Designing a nanobody against TusB

The target is the sulfurtransferase complex subunit TusB from Gammaproteobacteria.

Target sequence: MSSLHTISRSSQHELLQACLKIINPGDEILFIEDGVYYCCDKKSLSLISRDNYVYGLREDLVARGLRDKQDALVEVVGYHKFVELTVQHSKTVSWF

Starting nanobody sequence: EVQLVESGGGLVQPGGSLTLSCAASGFTISNYYLAWYRQAPGKKRELVAGVLPDGGTNYMDSVKGRFTISRDNAKNSVYLQMNSLRAEDTAVYYCAAVDISSDDPDNLYWGQGTLVTVSS

Predicted structure:
């Protein structure tokens, strides 16, 4: 059983750090809202294990002028994929 | 010796409320990520809610809006306010603490658990 972690703020950097302390292999991370600023933070992204895939919500990246500025590790996804991720994982955990 | 001691569990009707408390001793919580996990019979332990030293929080979506985690560093304690309780919330609830600045994989402390039963 695996979890989808949604991270909606970037201003305290410790949200991702705390998430990484409790994340399991096969869990995935989706940056939404102000959390999409992490998508451009190569240092923070480098701490994420290769066992945990990372996504950024397209609509939130566009709204903040960050489309095409995201790191190569981040897969940009729309709402259709977001819905699929919530179905693929048994639990969703919101970080804010 | 490091200890986390939970209290406040009990029997409550659906729609009711409980407040869980966790008192820490042997260390100061101010720099720790503090969390509540729960384990229902026959299920794996799952993260319910957490709070960072700077006040950032996380919640499992099924409890978001119903549960509130808080910390009181002066009392070296963490709390879980549980409202609008449902039968699915029945579990043993565990307090946990982890130093997020440490590389030590064994730096996660657990309490003994407190039983919450939601039954009509």

All structures and binding effects here are computed rather than measured, and they may be mistaken.

Does Tyr33Leu/Gly56Thr/Asn58Ala in the nanobody weaken or strengthen predicted binding?

Result: It greatly weakens predicted binding relative to the reference, meaning the best design so far, here the starting sequence. In the reference, Tyr33 in CDR1 rests against target Ala18 and Trp95. In CDR2, Gly56 grazes target Leu15 and Phe96, and Asn58 lies against target Val93 and Trp95. The mutant has no reliable bound structure, and no one edit can be blamed.

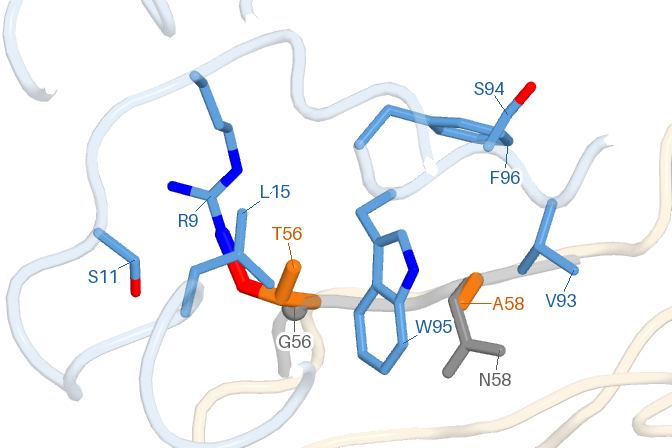
Asn58Ala and Gly56Thr near target Leu15, Val93, Trp95 and Phe96, with old side chains gray, new ones orange and target residues blue. The close-ups each come from a single predicted structure, whose polar contacts are dashed; the text goes by what most predictions agree on, which may be fewer bonds.

If a colleague asks how Leu52Arg/Gly56Arg/Thr57Asn compares with the reference, what is the answer?

Result: It is predicted to bind far more poorly. In CDR2, Leu52 normally sits against Glu14, Leu15 and Ala18 on a target helix, while Thr57 makes a backbone hydrogen bond with target Phe96. The mutant cannot be placed with confidence, perhaps because two long, charged arginines crowd a largely nonpolar patch.

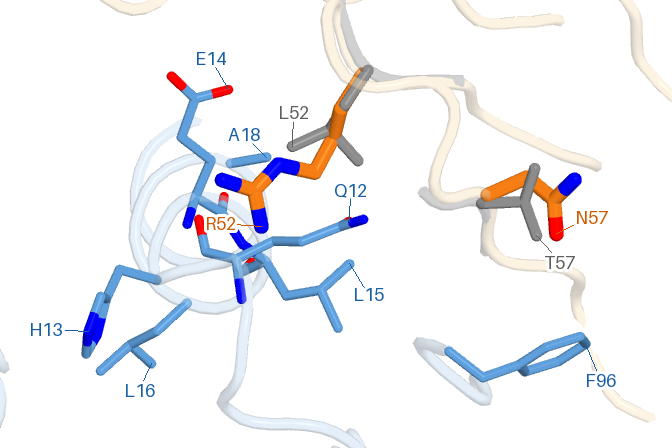
Leu52Arg and Thr57Asn laid onto the earlier pose, near target Glu14, Leu15, Ala18 and Phe96.

What does Leu52Ile do to affinity?

Result: It raises predicted affinity, and this mutant becomes the reference. Ile52 keeps the contacts with target Glu14 and Leu15 but gives up Ala18, while binder Tyr33 gains target Ile22. Isoleucine is similarly hydrophobic but branches closer to the backbone, which may seat the binder better against the helix.

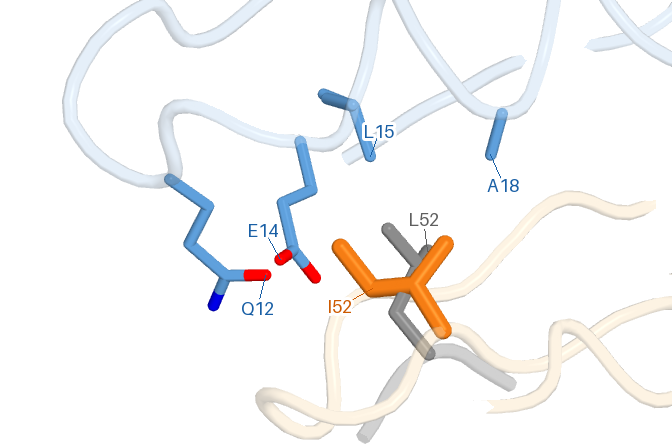
Leu52Ile beside target Glu14, Leu15 and Ala18.

Is the effect of Asn58Ala on affinity positive, negative or null?

Result: Strongly negative, according to the prediction. Alanine removes the amide from a side chain that lies against Val93 and Trp95 on the target's last strand, and no dependable complex emerges. This version of the binder may rely on that packing.

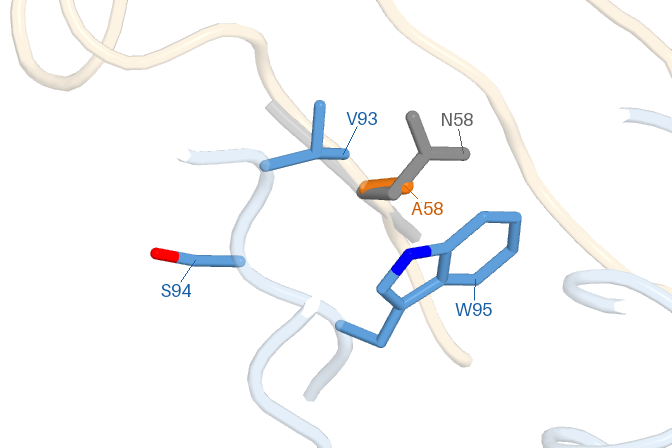
Asn58Ala beside target Val93, Ser94 and Trp95.

Can Gly56Phe/Asn58Pro/Ser102Pro be regarded as beneficial, detrimental or inconsequential?

Result: It is predicted to be highly detrimental. The edits put a large ring at position 56 and prolines at two contact sites, including Ser102 in CDR3, which has a backbone hydrogen bond to target Lys21. Proline restricts the backbone and lacks an amide hydrogen, but without a trustworthy structure the cause stays open.

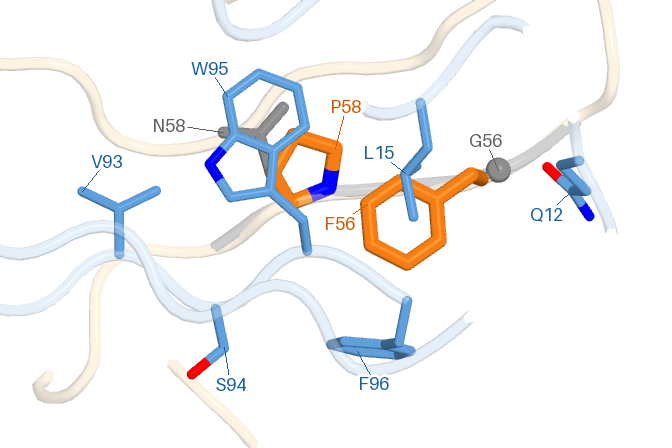
Gly56Phe and Asn58Pro laid onto the earlier pose, near target Leu15, Val93, Trp95 and Phe96.

What is Tyr33Leu likely to do to binding?

Result: It is expected to diminish it sharply. The tyrosine spans target Ala18, Ile22 and Trp95, bridging helix and strand, whereas leucine only brushes the first two. Binder Ile100 gains a backbone hydrogen bond to target Gln17, apparently too little to make up for the ring in this setting.

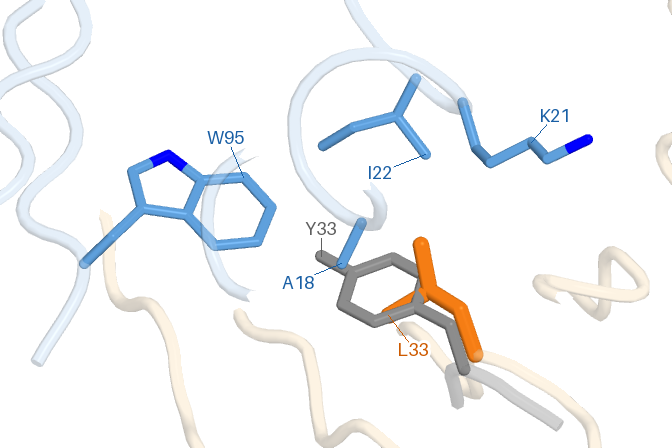
Tyr33Leu among target Ala18, Lys21, Ile22 and Trp95.

Does Tyr33Phe/Asp54Phe/Asn58Leu weaken or strengthen binding?

Result: It greatly weakens predicted binding. Replacing Asp54 in CDR2 removes a negative charge close to target Glu14, which might relieve repulsion, but the binder also loses the hydroxyl at 33 and the amide at 58. This greasier surface finds no convincing fit, and the three effects cannot be separated.

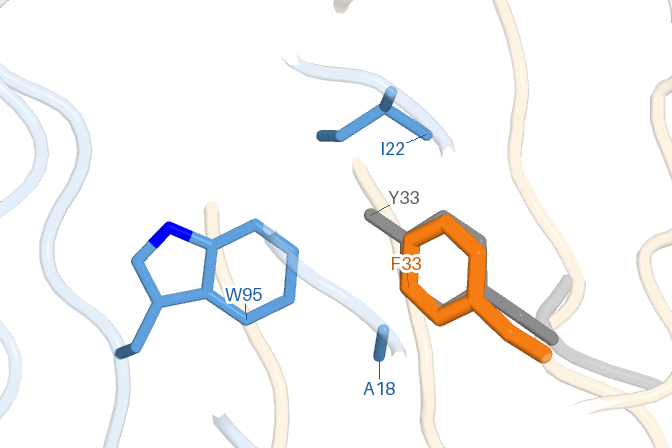
Tyr33Phe near target Ala18, Ile22 and Trp95.

Should a colleague expect Ile52Met/Val98Trp/Asp99Trp to bind better or worse than the reference?

Result: Far worse, the prediction says. In the reference, Ile52 meets target Glu14 and Leu15, while in CDR3 Val98 leans on target Lys21 and Asp99 just reaches it. Two adjacent tryptophans may be too bulky there, though the mutant's placement is too uncertain to tell.

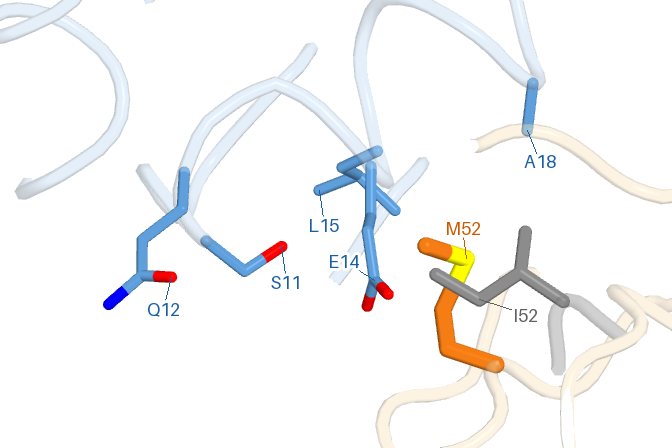
Ile52Met near target Glu14, Leu15 and Ala18.

What does Tyr33Phe/Asp54Glu/Tyr59Leu do to affinity?

Result: It lowers predicted affinity steeply. Tyr59 in CDR2 normally pairs its backbone with target Ser94 and rests against Phe96. Leucine lacks its aromatic ring, Glu54 keeps the negative charge that sat near target Glu14, and Phe33 drops a hydroxyl. No reliable complex shows which change matters.

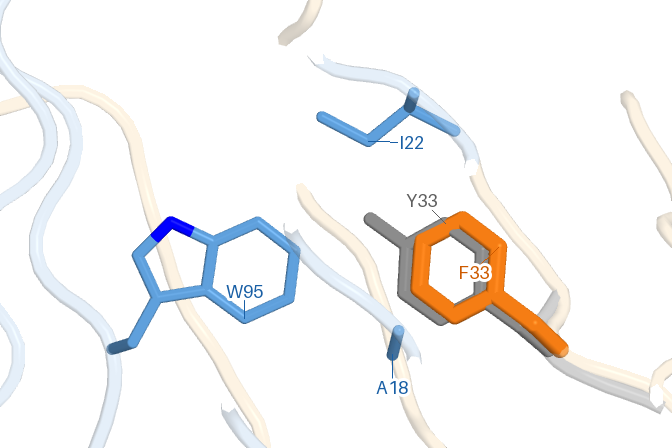
Tyr33Phe laid onto the earlier pose, near target Ala18, Ile22 and Trp95.

Is the effect of Gly56Thr alone positive, negative or null?

Result: The predicted effect is strongly negative. Gly56 only skims target Leu15 and Phe96, so its contacts do not explain why the mutant has no clear binding mode. Glycine may allow a loop shape that this version of the binder depends on.

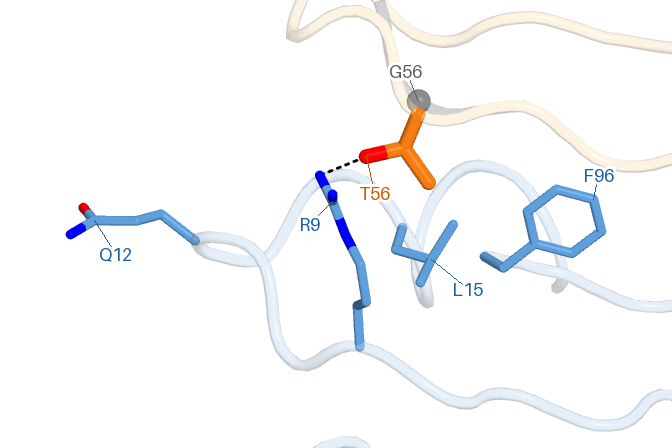
Gly56Thr near target Arg9, Gln12, Leu15 and Phe96.

Can Tyr33Leu/Val98Leu/Leu108Asp be regarded as beneficial, detrimental or inconsequential?

Result: It is predicted to be beneficial, and all three edits join Leu52Ile in the new reference. Leu108 in CDR3 had no lasting target contact, but Asp108 forms a salt bridge with target Lys21. Leu98 keeps the packing on that lysine, binder Asp99 adds a backbone hydrogen bond to it, and binder Ile100 gains target Gln17. Leu33 holds only target Ala18. Since Tyr33Leu alone does badly, the closer network around Lys21 plausibly compensates for the missing ring.

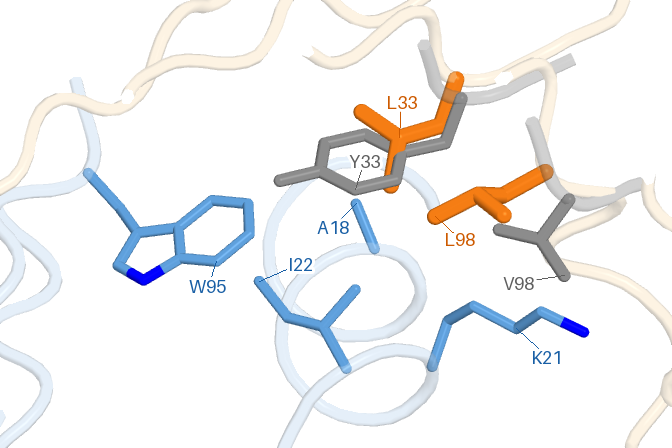
Tyr33Leu and Val98Leu near target Ala18, Lys21, Ile22 and Trp95.

What is Gly56Thr likely to do to binding in this reference?

Result: Likely nothing, as predicted binding is about the same, and the edit is not kept. Thr56 hydrogen bonds to target Arg9 and nestles against Arg9, Leu15 and Phe96. Binder Thr57 gains a hydrogen bond to the Phe96 backbone, while Ile100 loses target Lys21. An edit that was very costly is now tolerated, perhaps because the binder is better anchored elsewhere.

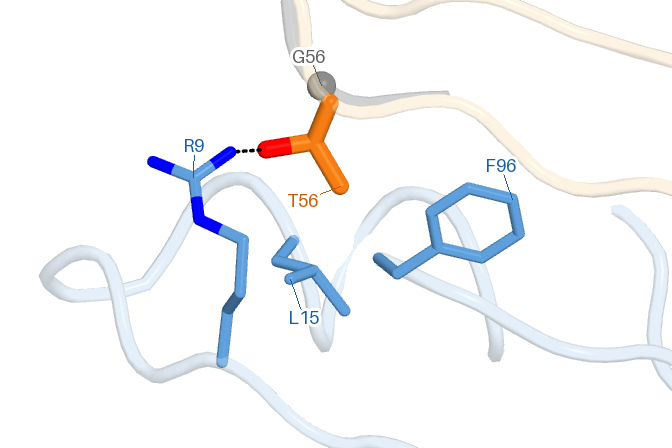
Gly56Thr beside target Arg9, Leu15 and Phe96.

Does Asp108Pro weaken or strengthen binding?

Result: It weakens predicted binding severely. The salt bridge to target Lys21 disappears, and binder Leu33, Leu98 and Ile100 lose their packing on target Ala18, Lys21 and Gln17 respectively. New contacts from Ile52 to target His13 and from Thr57 to target Phe96 do not compensate. The charge pair seems to help hold the binder against the helix.

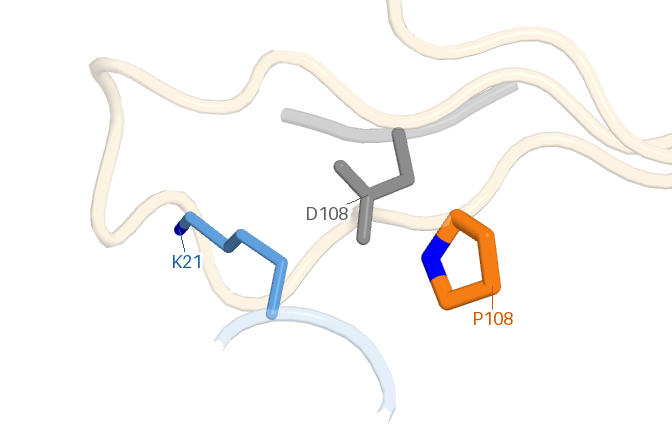
Asp108Pro with target Lys21.

Should a colleague expect Ile100Val to bind better or worse than the reference?

Result: Neither, since predicted binding is comparable, and Ile100 stays. The shorter CDR3 side chain keeps target Gln17 and Ala18 but no longer reaches Glu14 or Lys21. Binder Asp54 picks up packing on target Glu14 and a salt bridge with target Arg9, which may offset the loss.

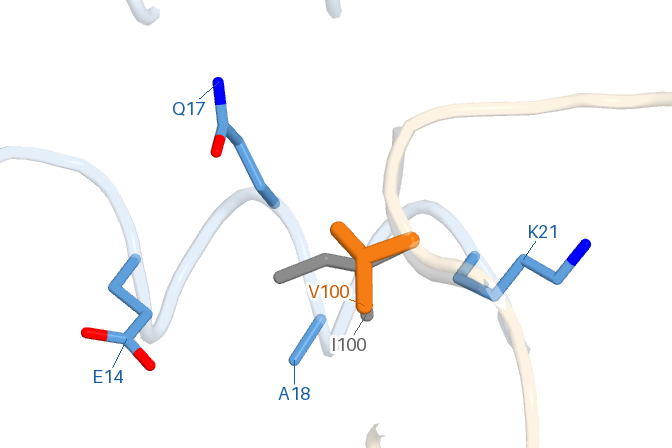
Ile100Val beside target Glu14, Gln17, Ala18 and Lys21.

What does Asp106Glu do to affinity?

Result: Nothing meaningful; predicted affinity holds steady and the reference stands. Neither acid makes a lasting target contact from this CDR3 position, so the extra length probably has little to act on.

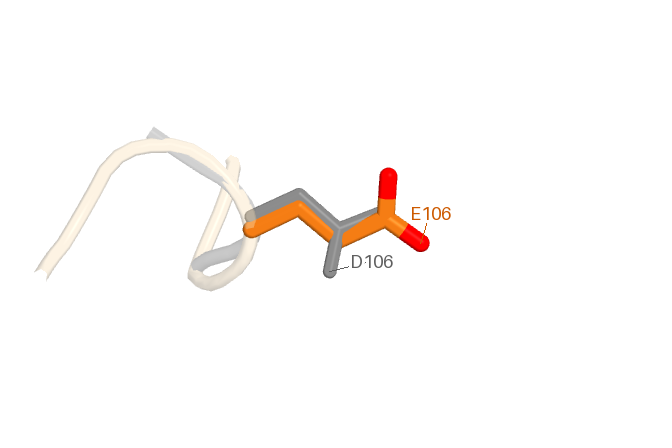
Asp106Glu, with no target residue close enough to be drawn.

Is the effect of Asp108Leu on affinity positive, negative or null?

Result: Strongly negative in the prediction. Restoring the original leucine removes the charge that pairs with target Lys21, and the binder can no longer be placed reliably. Because Leu33 and Leu98 remain, this mutant isolates Asp108 and indicates that those two edits do not deliver the earlier gain without it.

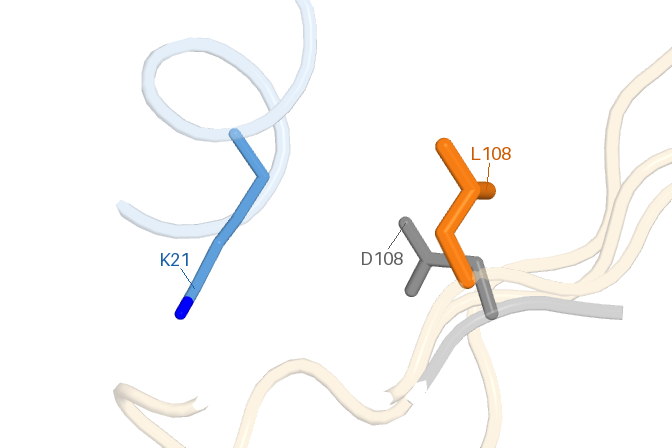
Asp108Leu with target Lys21.

Can Asn58Ala be regarded as beneficial, detrimental or inconsequential in this reference?

Result: It is predicted to be beneficial, and the mutant becomes the reference. Ala58 lets go of target Val93 but still meets Trp95, and binder Leu33 gains target Ile22. The same edit was very harmful before the changes at 33, 98 and 108. Possibly, with Lys21 secured and the tyrosine gone, a smaller residue lets the surfaces settle together.

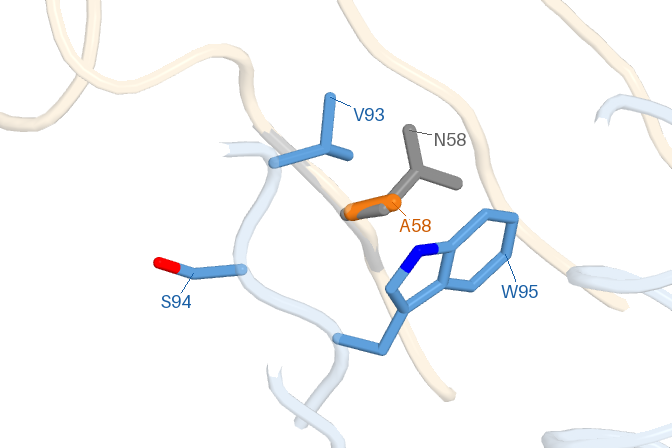
Asn58Ala beside target Val93, Ser94 and Trp95.

What is Asp103Glu likely to do to binding?

Result: Likely nothing, going by the prediction, and it is not carried forward. Either acid at this CDR3 position only grazes target Lys21, and the longer one adds no salt bridge.

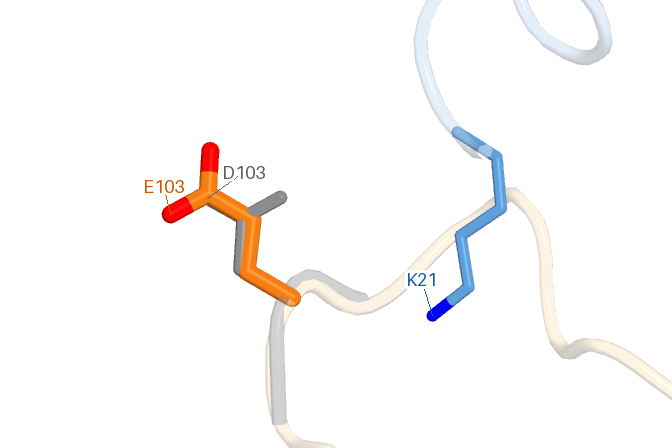
Asp103Glu with target Lys21.

Does Leu33Gly weaken or strengthen binding?

Result: It weakens predicted binding, so Leu33 stays. Without a side chain, position 33 loses target Ala18 and Ile22, and binder Leu98 and Ile100 both stop packing against target Lys21. The leucine seems to fill a hydrophobic space and to support the neighbouring CDR3 contacts.

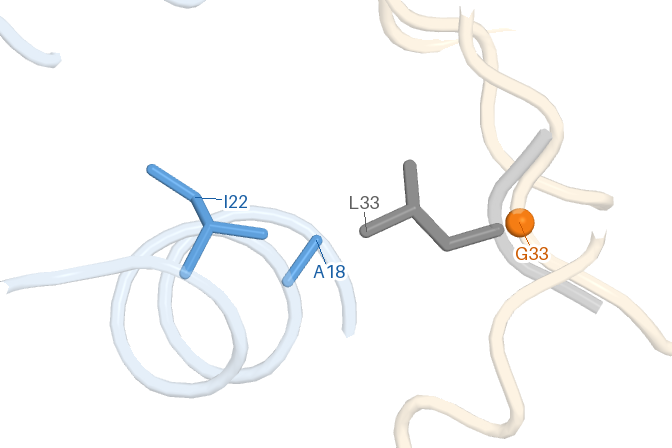
Leu33Gly near target Ala18 and Ile22.

The best design overall carries Tyr33Leu/Leu52Ile/Asn58Ala/Val98Leu/Leu108Asp. It is predicted to bind far better than the start, with a confidently modelled interface.

Final sequence: EVQLVESGGGLVQPGGSLTLSCAASGFTISNYLLAWYRQAPGKKRELVAGVIPDGGTAYMDSVKGRFTISRDNAKNSVYLQMNSLRAEDTAVYYCAALDISSDDPDNDYWGQGTLVTVSS

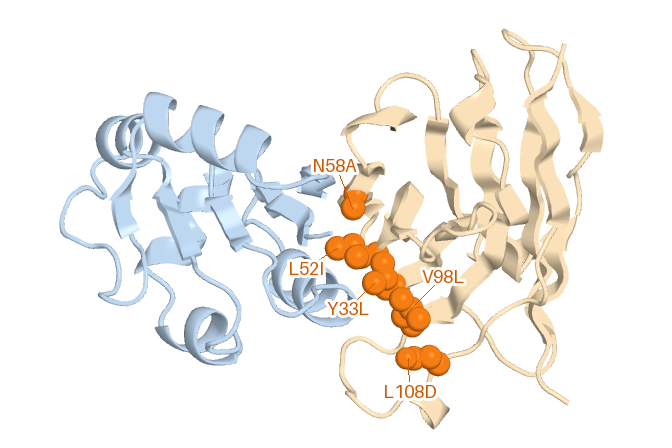
The whole final complex, with the target pale blue, the binder pale orange and side chains that differ from the start as orange spheres.

The predictions favor a binder that holds both the helix and the last strand of TusB. On the helix, the clearest need is an acid at binder position 108 to pair with target Lys21, which also receives packing from Leu98 and Ile100 and backbone hydrogen bonds from Asp99 and Ser102. Medium-sized hydrophobic side chains suit the rest of the helix: Leu33 against target Ala18 and Ile22, Ile52 against target Glu14 and Leu15, and isoleucine or valine at 100.

Along the strand, binder Thr57, Tyr59 and Asp61 pair backbone to backbone with target Phe96, Ser94 and Thr92. Framework Glu46 forms a salt bridge with target Lys91, and framework Lys64 contacts target Ser94 and Phe96. A small alanine at 58 is favored against target Trp95, but only once the edits at 33, 98 and 108 are present.

The predictions argue against losing the charge at 108 or stripping position 33 of its side chain, and combinations that bring arginines, prolines or extra aromatic rings into the contact loops also fare badly. Preferences at 33, 56 and 58 shift with the rest of the binder, so an edit that fails there deserves another try once target Lys21 has its partner.